# Editing a nanobody against KhpA

The nanobody covered a surface of the bacterial RNA-binding protein KhpA where helices met the edge of a beta sheet, with loops at the margins. Exposed arginines lay there alongside acidic side chains and hydrophobic patches. All structures and effects described here are predictions from a structural model, plausible but not checked by experiment.

Target sequence: MEDAMLEFIEQAIKLLVDKPDEVNVDVVETEQRLIYELTVGEGDYGKVIGKQGRNISALRTLVFAINAKEGGKRARLDVID

Starting nanobody: DVQLQESGGGLVQAGGSLRLSCAASGSFDDLVEVGWWRQAPGKEREFVARINYRGRITLADSVKGRFTISIDSAENTLALQMNRLKPEDTAVYYCFAYDDEFYWGQGTQVTVSS

Residues are numbered sequentially along each chain, without an antibody numbering scheme. At the start, the binder's CDR2 lay against the target's strands, CDR3 reached from the sheet to a helix, CDR1 approached the target's Arg33, Arg60 and Arg76, and framework residues covered its Ile49, Lys51, Gln52 and Gly53. Each candidate was made from, and compared with, the working design, meaning the best one so far.

## Y98Q

Y98Q, in CDR3, was expected to reduce affinity. The binder's Tyr98 had rested against the target's Arg60 and Arg76 and hydrogen-bonded to the backbone of Leu77. With glutamine, the model could not place the binder reliably. Glutamine can form hydrogen bonds, but it probably lacked the reach and the flat surface that tyrosine offered the arginines.

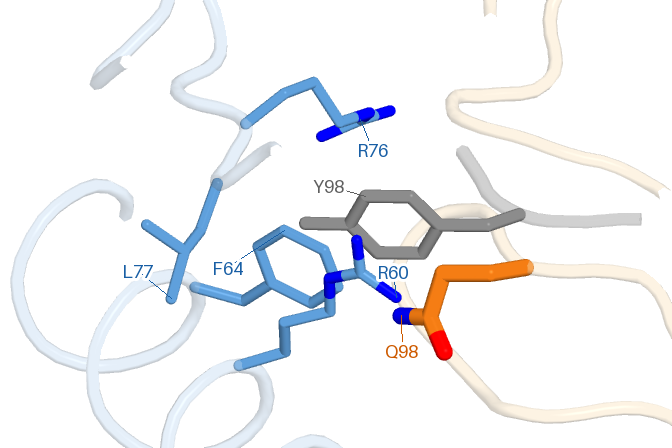
Y98Q near the target's Arg60, Phe64, Arg76 and Leu77, with the old side chain gray, the new one orange and target residues blue. Throughout, dashed lines are the polar contacts of just the one model drawn; only those that persist from model to model count as bonds in the text.

## R56S

R56S, in CDR2, left predicted affinity about the same. The binder's Arg56 had touched the target's Ile80 and hydrogen-bonded to the backbone of Asp81, whereas serine made no lasting contact. The binder's Arg54 and Phe102 also lost touch with the target's Val28 and Ile56, respectively. These contacts appeared dispensable, but with nothing gained, Arg56 stayed.

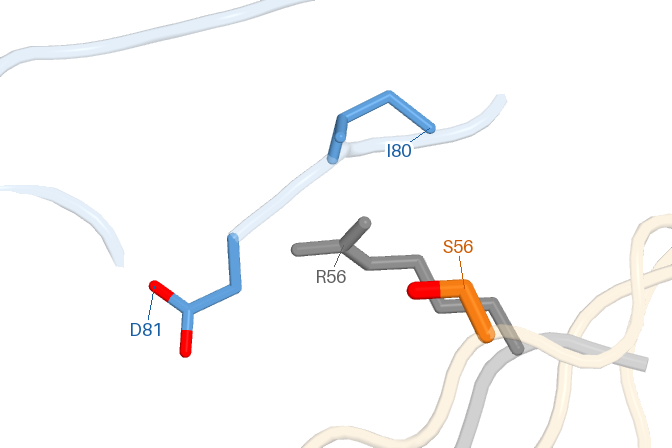
R56S beside the target's Ile80 and Asp81.

## T58L and F102D

Together, T58L in CDR2 and F102D in CDR3 were expected to enhance affinity, and both entered the working design. The binder's Thr58 had touched the target's Asp81; leucine instead met Tyr45, a natural partner for a hydrophobic side chain. The binder's Phe102 had lain across the target's Ile56, Ser57 and Arg60, while aspartate hydrogen-bonded to Ser57.

Elsewhere, the binder's Arg50 exchanged a salt bridge with the target's Asp78 for a hydrogen bond to the Ile80 backbone, and the binder's Val32 left the target's Arg33. Neither edit could be credited alone.

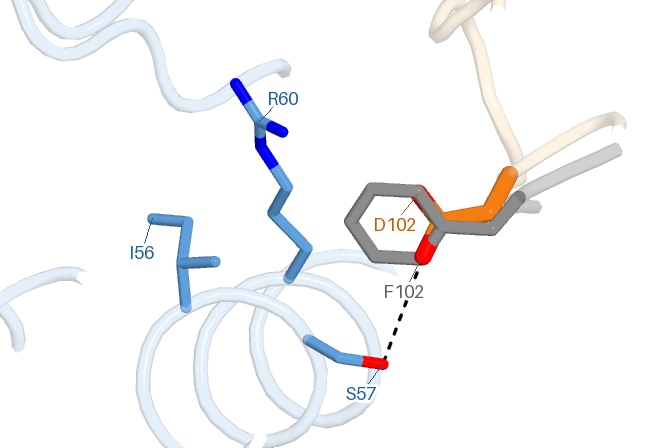
F102D with the target's Ile56, Ser57 and Arg60.

## Y53N and D99W

A large reduction in affinity was expected from Y53N in CDR2 combined with D99W in CDR3. The binder's Tyr53 had covered the target's Ile35, Glu37 and Asp78, hydrogen-bonding to Glu37, and the binder's Asp99 had formed salt bridges with the target's Arg33 and Arg76. The candidate had no dependable binding position. Losing the ring, the charge or both could have been responsible.

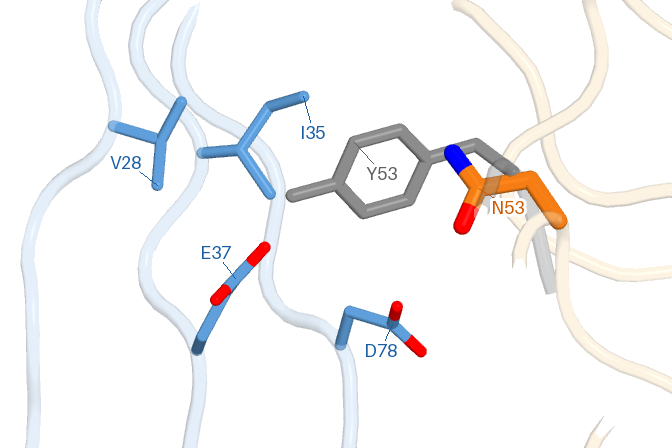
Y53N among the target's Val28, Ile35, Glu37 and Asp78.

## E33D and R54Y

E33D in CDR1 with R54Y in CDR2 was expected to reduce affinity sharply. Both original residues had made salt bridges, the binder's Glu33 with the target's Arg60 and the binder's Arg54 with the target's Glu37. Aspartate kept the charge on a shorter arm, while tyrosine removed it. Either might have broken an ion pair, but the modelled complex was too uncertain to show which.

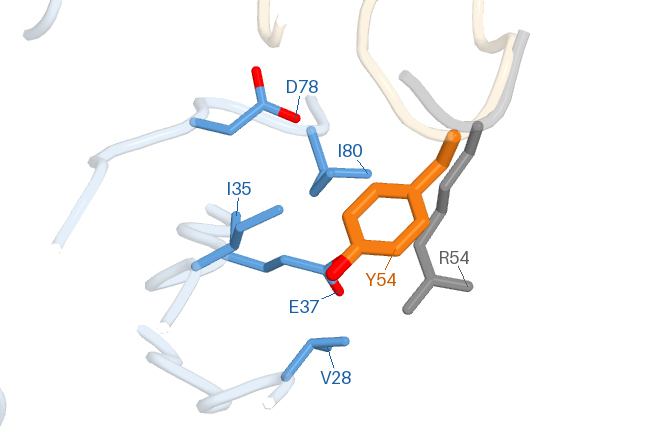
R54Y laid onto the earlier design's pose, near the target's Val28, Glu37 and Asp78.

## Y98E and D99W

The neighbouring CDR3 edits Y98E and D99W were expected to reduce affinity greatly. They removed the binder's ring from the target's Arg60 and Arg76, and its Asp99 salt bridges from the target's Arg33 and Arg76. No convincing arrangement emerged, so a negative charge at binder position 98 apparently could not replace what the pair had supplied.

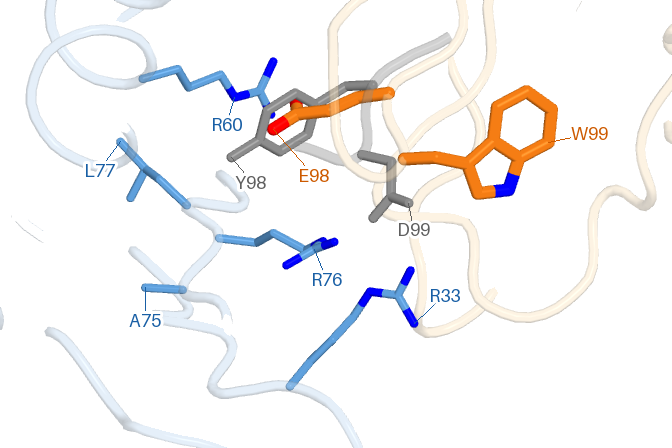
Y98E and D99W laid onto the earlier design's pose, with the target's Arg33, Arg60, Arg76 and Leu77.

## Y53L and D99E

Y53L with D99E was expected to enhance affinity, and the pair was carried forward. Leucine at binder position 53 only grazed the target's Arg33 and Ile35, giving up tyrosine's hydrogen bond to Glu37. The binder's Glu99 kept the salt bridges to the target's Arg33 and Arg76, and its backbone hydrogen-bonded to Arg76, as Asp99's had in the starting design. The longer acid may have fitted the arginines more comfortably, though the two edits were not separated.

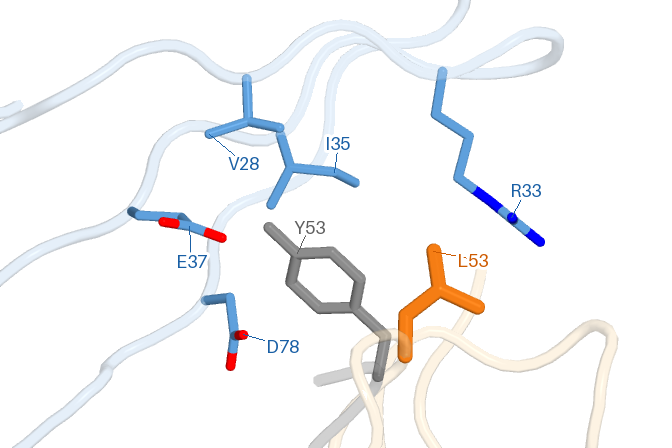
Y53L near the target's Arg33, Ile35, Glu37 and Asp78.

## V34S

On its own, V34S in CDR1 was expected to enhance affinity, and it joined the working design. Neither valine nor serine held a contact with the target, so the contacts did not explain the gain. An indirect effect on the adjacent binder residue, Glu33, was one possibility.

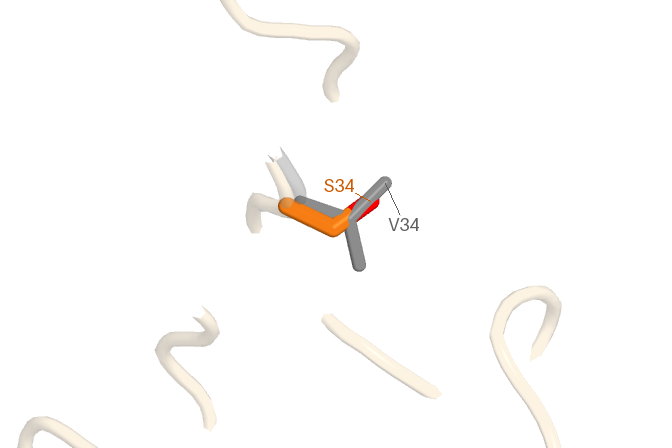
V34S, with no target residue close enough to be drawn.

## L53A and D100R

Affinity was expected to fall with L53A in CDR2 and D100R in CDR3. Alanine lost the light touch of the binder's Leu53 on the target's Arg33. The binder's Arg100 lay against the target's Phe64, as Asp100 had, but brought positive charge to an arginine-rich area. Repulsion was a plausible cause, although the smaller side chain at position 53 could also have contributed.

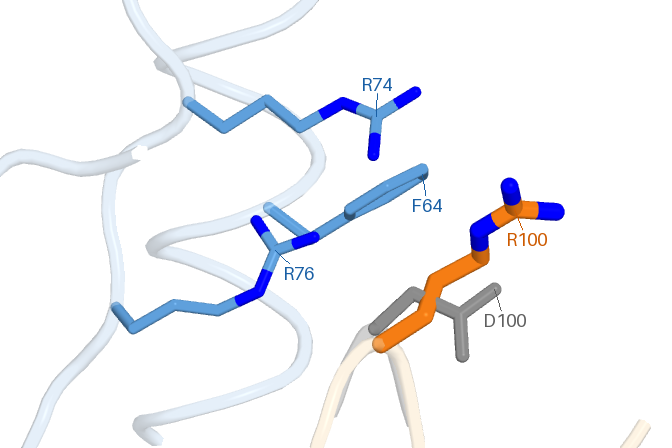
D100R with the target's Phe64, Arg74 and Arg76.

## E99W

E99W alone was expected to reduce affinity severely. The binder's Glu99 had paired with the target's Arg33 and Arg76 and made a backbone hydrogen bond to Arg76; with tryptophan, the model found no trustworthy fit. Indole rings can stack against arginine, but this site seemed to need an acid or to lack room for the ring. The same substitution could have accounted for both earlier losses involving D99W.

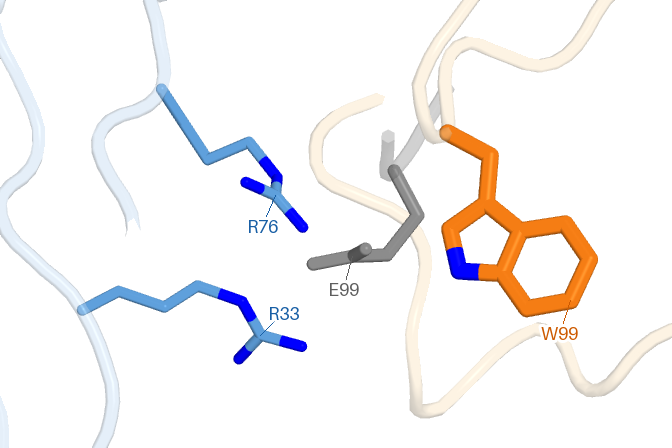
E99W beside the target's Arg33 and Arg76.

## L31F and E99D

Pairing L31F in CDR1 with E99D in CDR3 was expected to reduce affinity. Binder position 31 made no stable target contact with either side chain, and the binder's Asp99 retained glutamate's salt bridges and backbone hydrogen bond. The visible loss lay elsewhere, between the binder's Phe47 and the target's Tyr45. The result was consistent with a preference for glutamate at position 99, but L31F could equally have been the cause.

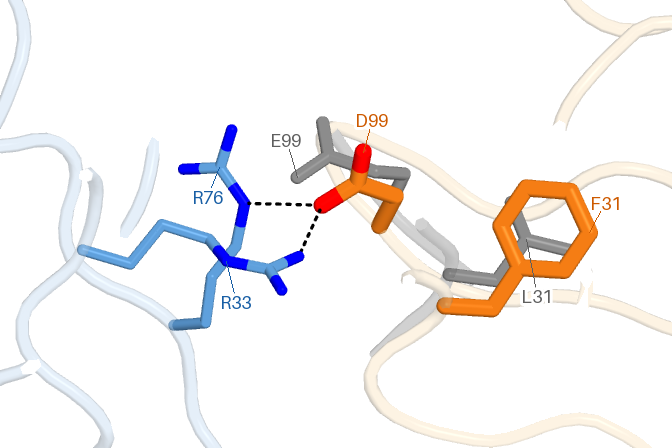
E99D and L31F with the target's Arg33 and Arg76.

## Y98F

Y98F was expected to reduce affinity steeply. Phenylalanine kept the ring that had lain against the target's Arg60 and Arg76, yet the binder no longer settled into a credible position. Because only a hydroxyl group had been removed, this pointed to tyrosine's hydrogen bond with the target's Leu77 backbone. Such a bond at a strand edge can fix a binder's orientation.

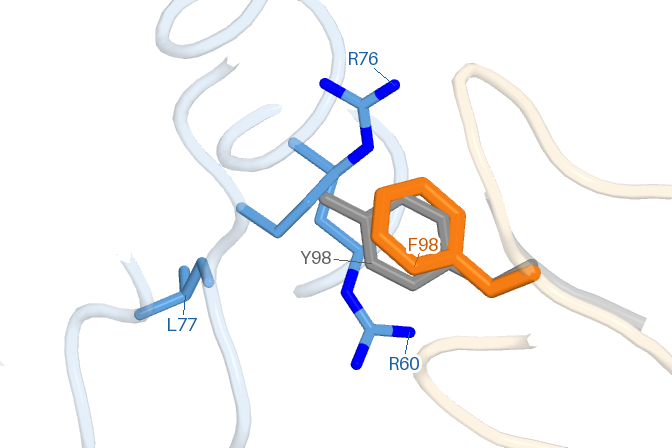
Y98F with the target's Arg60, Arg76 and Leu77.

## D30N

No appreciable change in affinity was expected from D30N in CDR1, and Asp30 was retained. Both versions of the binder residue hydrogen-bonded to the target's Arg33 through their own backbone, which probably explained why the side chain's charge mattered so little.

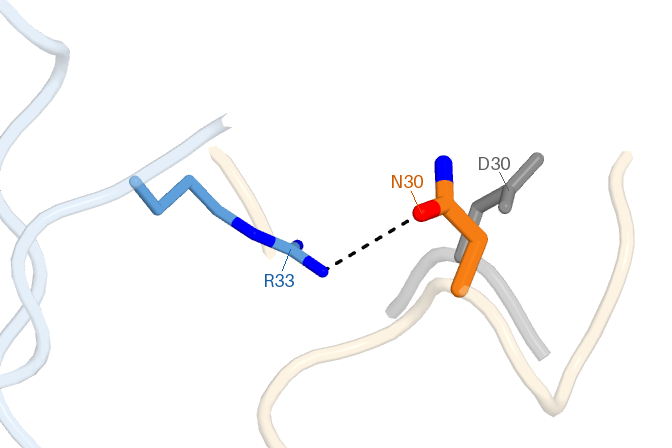
D30N next to the target's Arg33.

## L53Y and E101G

L53Y in CDR2 and E101G in CDR3 were jointly expected to enhance affinity, and both were adopted. Where leucine had only brushed the target's Arg33, the restored tyrosine lay against Ile35 and hydrogen-bonded to Glu37, suiting a patch that was partly hydrophobic and partly polar. Binder position 101 had no persistent target contact before or after, though glycine may have let the loop relax. The binder's framework Arg45 also gained a hydrogen bond to the backbone of the target's Gln52. Each edit's share remained unknown.

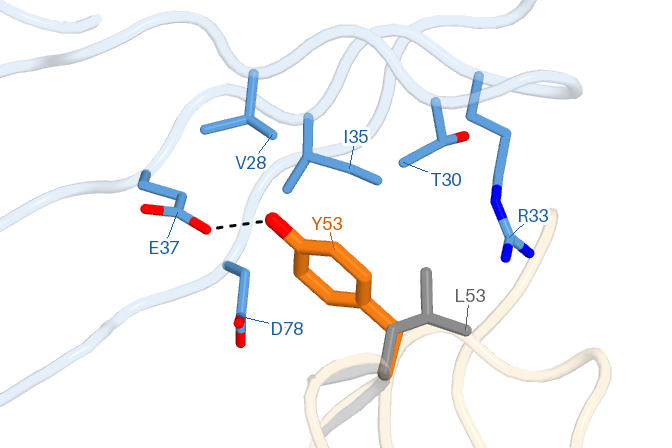
L53Y among the target's Arg33, Ile35, Glu37 and Asp78.

## E33Y and R54N

With E33Y in CDR1 and R54N in CDR2, affinity was expected to drop heavily. Neutral side chains replaced the binder's partners for the target's Arg60 and Glu37, and the binder's placement became uncertain. Although E33Y also removed a like charge near the target's Asp78, any relief was apparently outweighed, perhaps by the lost salt bridges.

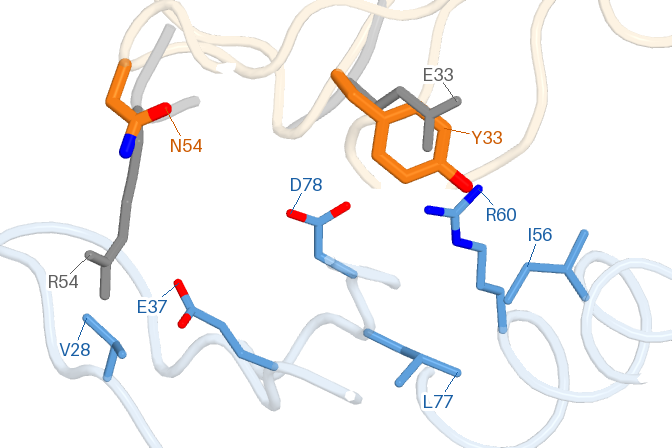
E33Y and R54N laid onto the earlier design's pose, with the target's Glu37, Arg60 and Asp78.

## R54G and Y98D

R54G plus Y98D was expected to reduce affinity by a wide margin. Glycine could not maintain the binder's salt bridge to the target's Glu37, and aspartate was probably too short to reproduce Tyr98's contacts with the target's Arg60, Arg76 and Leu77. The model offered no reliable complex. Since Tyr98 edits had been damaging alone, this said little about Arg54.

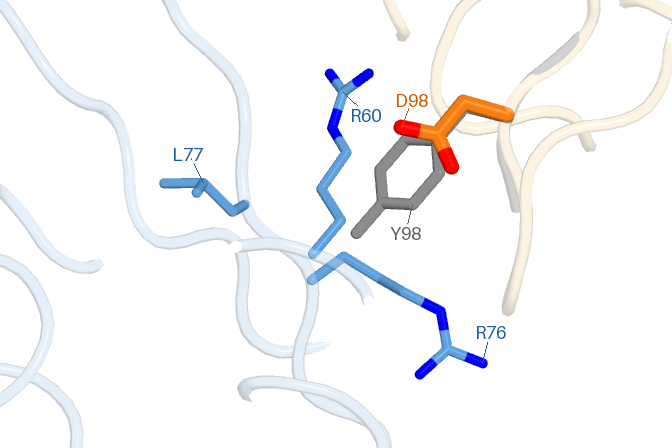
Y98D laid onto the earlier design's pose, with the target's Arg60, Arg76 and Leu77.

## Y53V and R56A

The CDR2 edits Y53V and R56A were expected to reduce affinity. Valine merely skimmed the target's Arg33 and Ile35 and could not hydrogen-bond to Glu37, while alanine lost contact with the target's Ile80. The binder's Arg50 also lost its bond to the Ile80 backbone, although the binder's Leu58 gained contact with the target's Asp81. Given that R56S had been tolerated, losing tyrosine was the likelier, but unproven, cause.

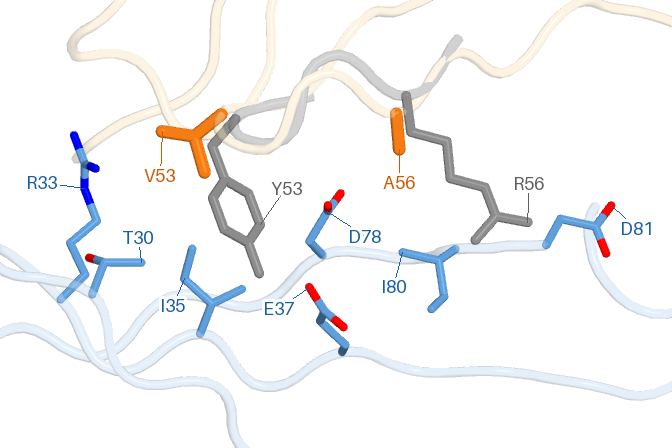
Y53V and R56A with the target's Arg33, Ile35, Glu37 and Ile80.

## F96V and Y98L

F96V and Y98L, both in CDR3, were expected to reduce affinity markedly. The binder's Phe96 had only just reached the target's Arg60, whereas Tyr98 had engaged the target's Arg60, Arg76 and Leu77. No well-defined complex resulted. Leucine's lack of both ring and hydroxyl may have been enough, though a contribution from F96V could not be excluded.

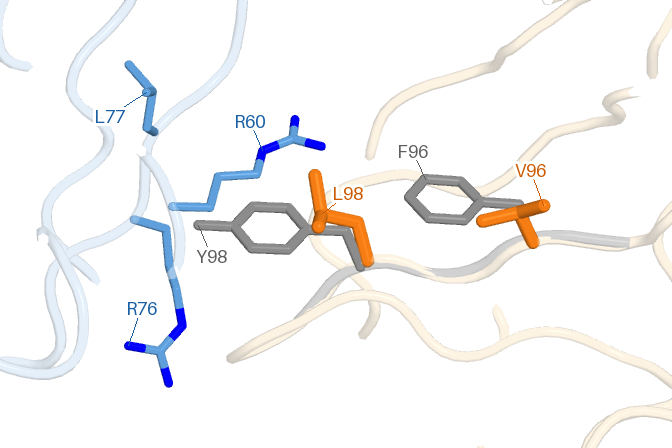
Y98L and F96V laid onto the earlier design's pose, with the target's Arg60, Arg76 and Leu77.

## V32T and N52K

A major loss of affinity was expected for V32T in CDR1 with N52K in CDR2. The binder's Val32 had nestled among the target's Arg33, Ile35, Arg76 and Asp78, and the binder's Asn52 had hydrogen-bonded to Asp78. The candidate could not be positioned with confidence. Threonine may have been too polar for that niche, or lysine too long despite its complementary charge.

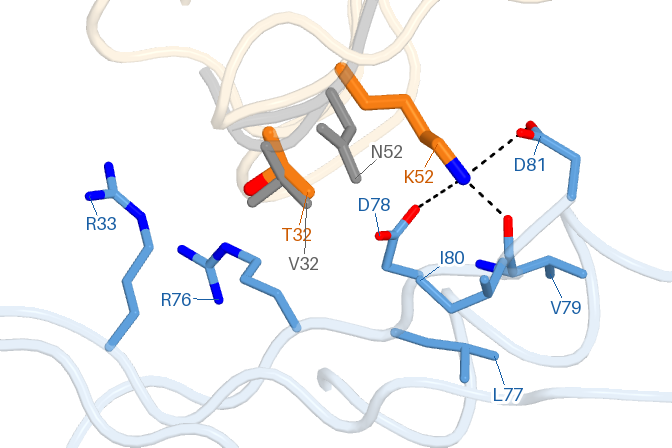
N52K and V32T with the target's Arg33, Arg76 and Asp78.

## The final design

The best design was the candidate made with L53Y and E101G. It differed from the start by V34S, T58L, D99E, E101G and F102D, with Tyr53 restored. It was expected to have much higher affinity than the starting nanobody, although its modelled interface was only moderately confident.

Final nanobody: DVQLQESGGGLVQAGGSLRLSCAASGSFDDLVESGWWRQAPGKEREFVARINYRGRILLADSVKGRFTISIDSAENTLALQMNRLKPEDTAVYYCFAYEDGDYWGQGTQVTVSS

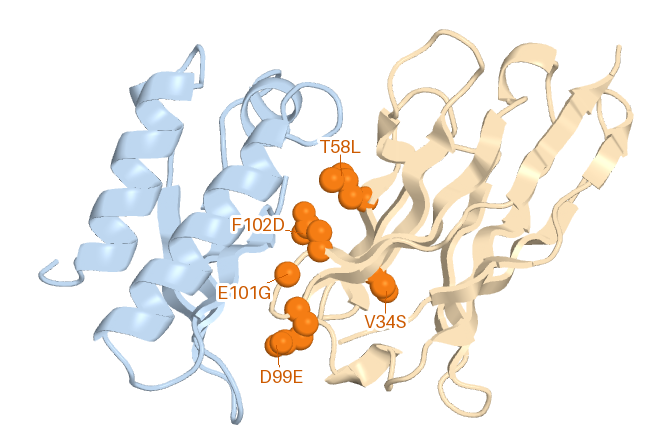
The whole final complex, with the target pale blue, the binder pale orange and side chains that differ from the start as orange spheres.

## What KhpA wanted from a binder

The predictions most clearly favored two CDR3 residues: tyrosine at binder position 98, lying against the target's Arg60 and Arg76 and bonding to the Leu77 backbone, and an acid at 99, bridging the target's Arg33 and Arg76. Glutamate was perhaps the better acid.

On weaker evidence from paired edits, they favored the binder's Glu33 opposite the target's Arg60, its Tyr53 and Arg54 at the target's Glu37, and its Val32 and Asn52 around the target's Asp78. The binder's Leu58 against the target's Tyr45 and its Asp102 at the target's Ser57 were favored as a pair. Away from direct contact, Ser34 helped in the model, and Gly101 may have. The binder's Trp37, Glu44, Arg45 and Arg50 also engaged the target but were never varied, while positions 30 and 56 each tolerated a neutral polar replacement.

The predictions argued against replacing the binder's Tyr98, even with phenylalanine, and against tryptophan at 99. More tentatively, they discouraged small side chains at binder position 53, positive charge at 100, and disturbing the salt bridges made by positions 33 and 54.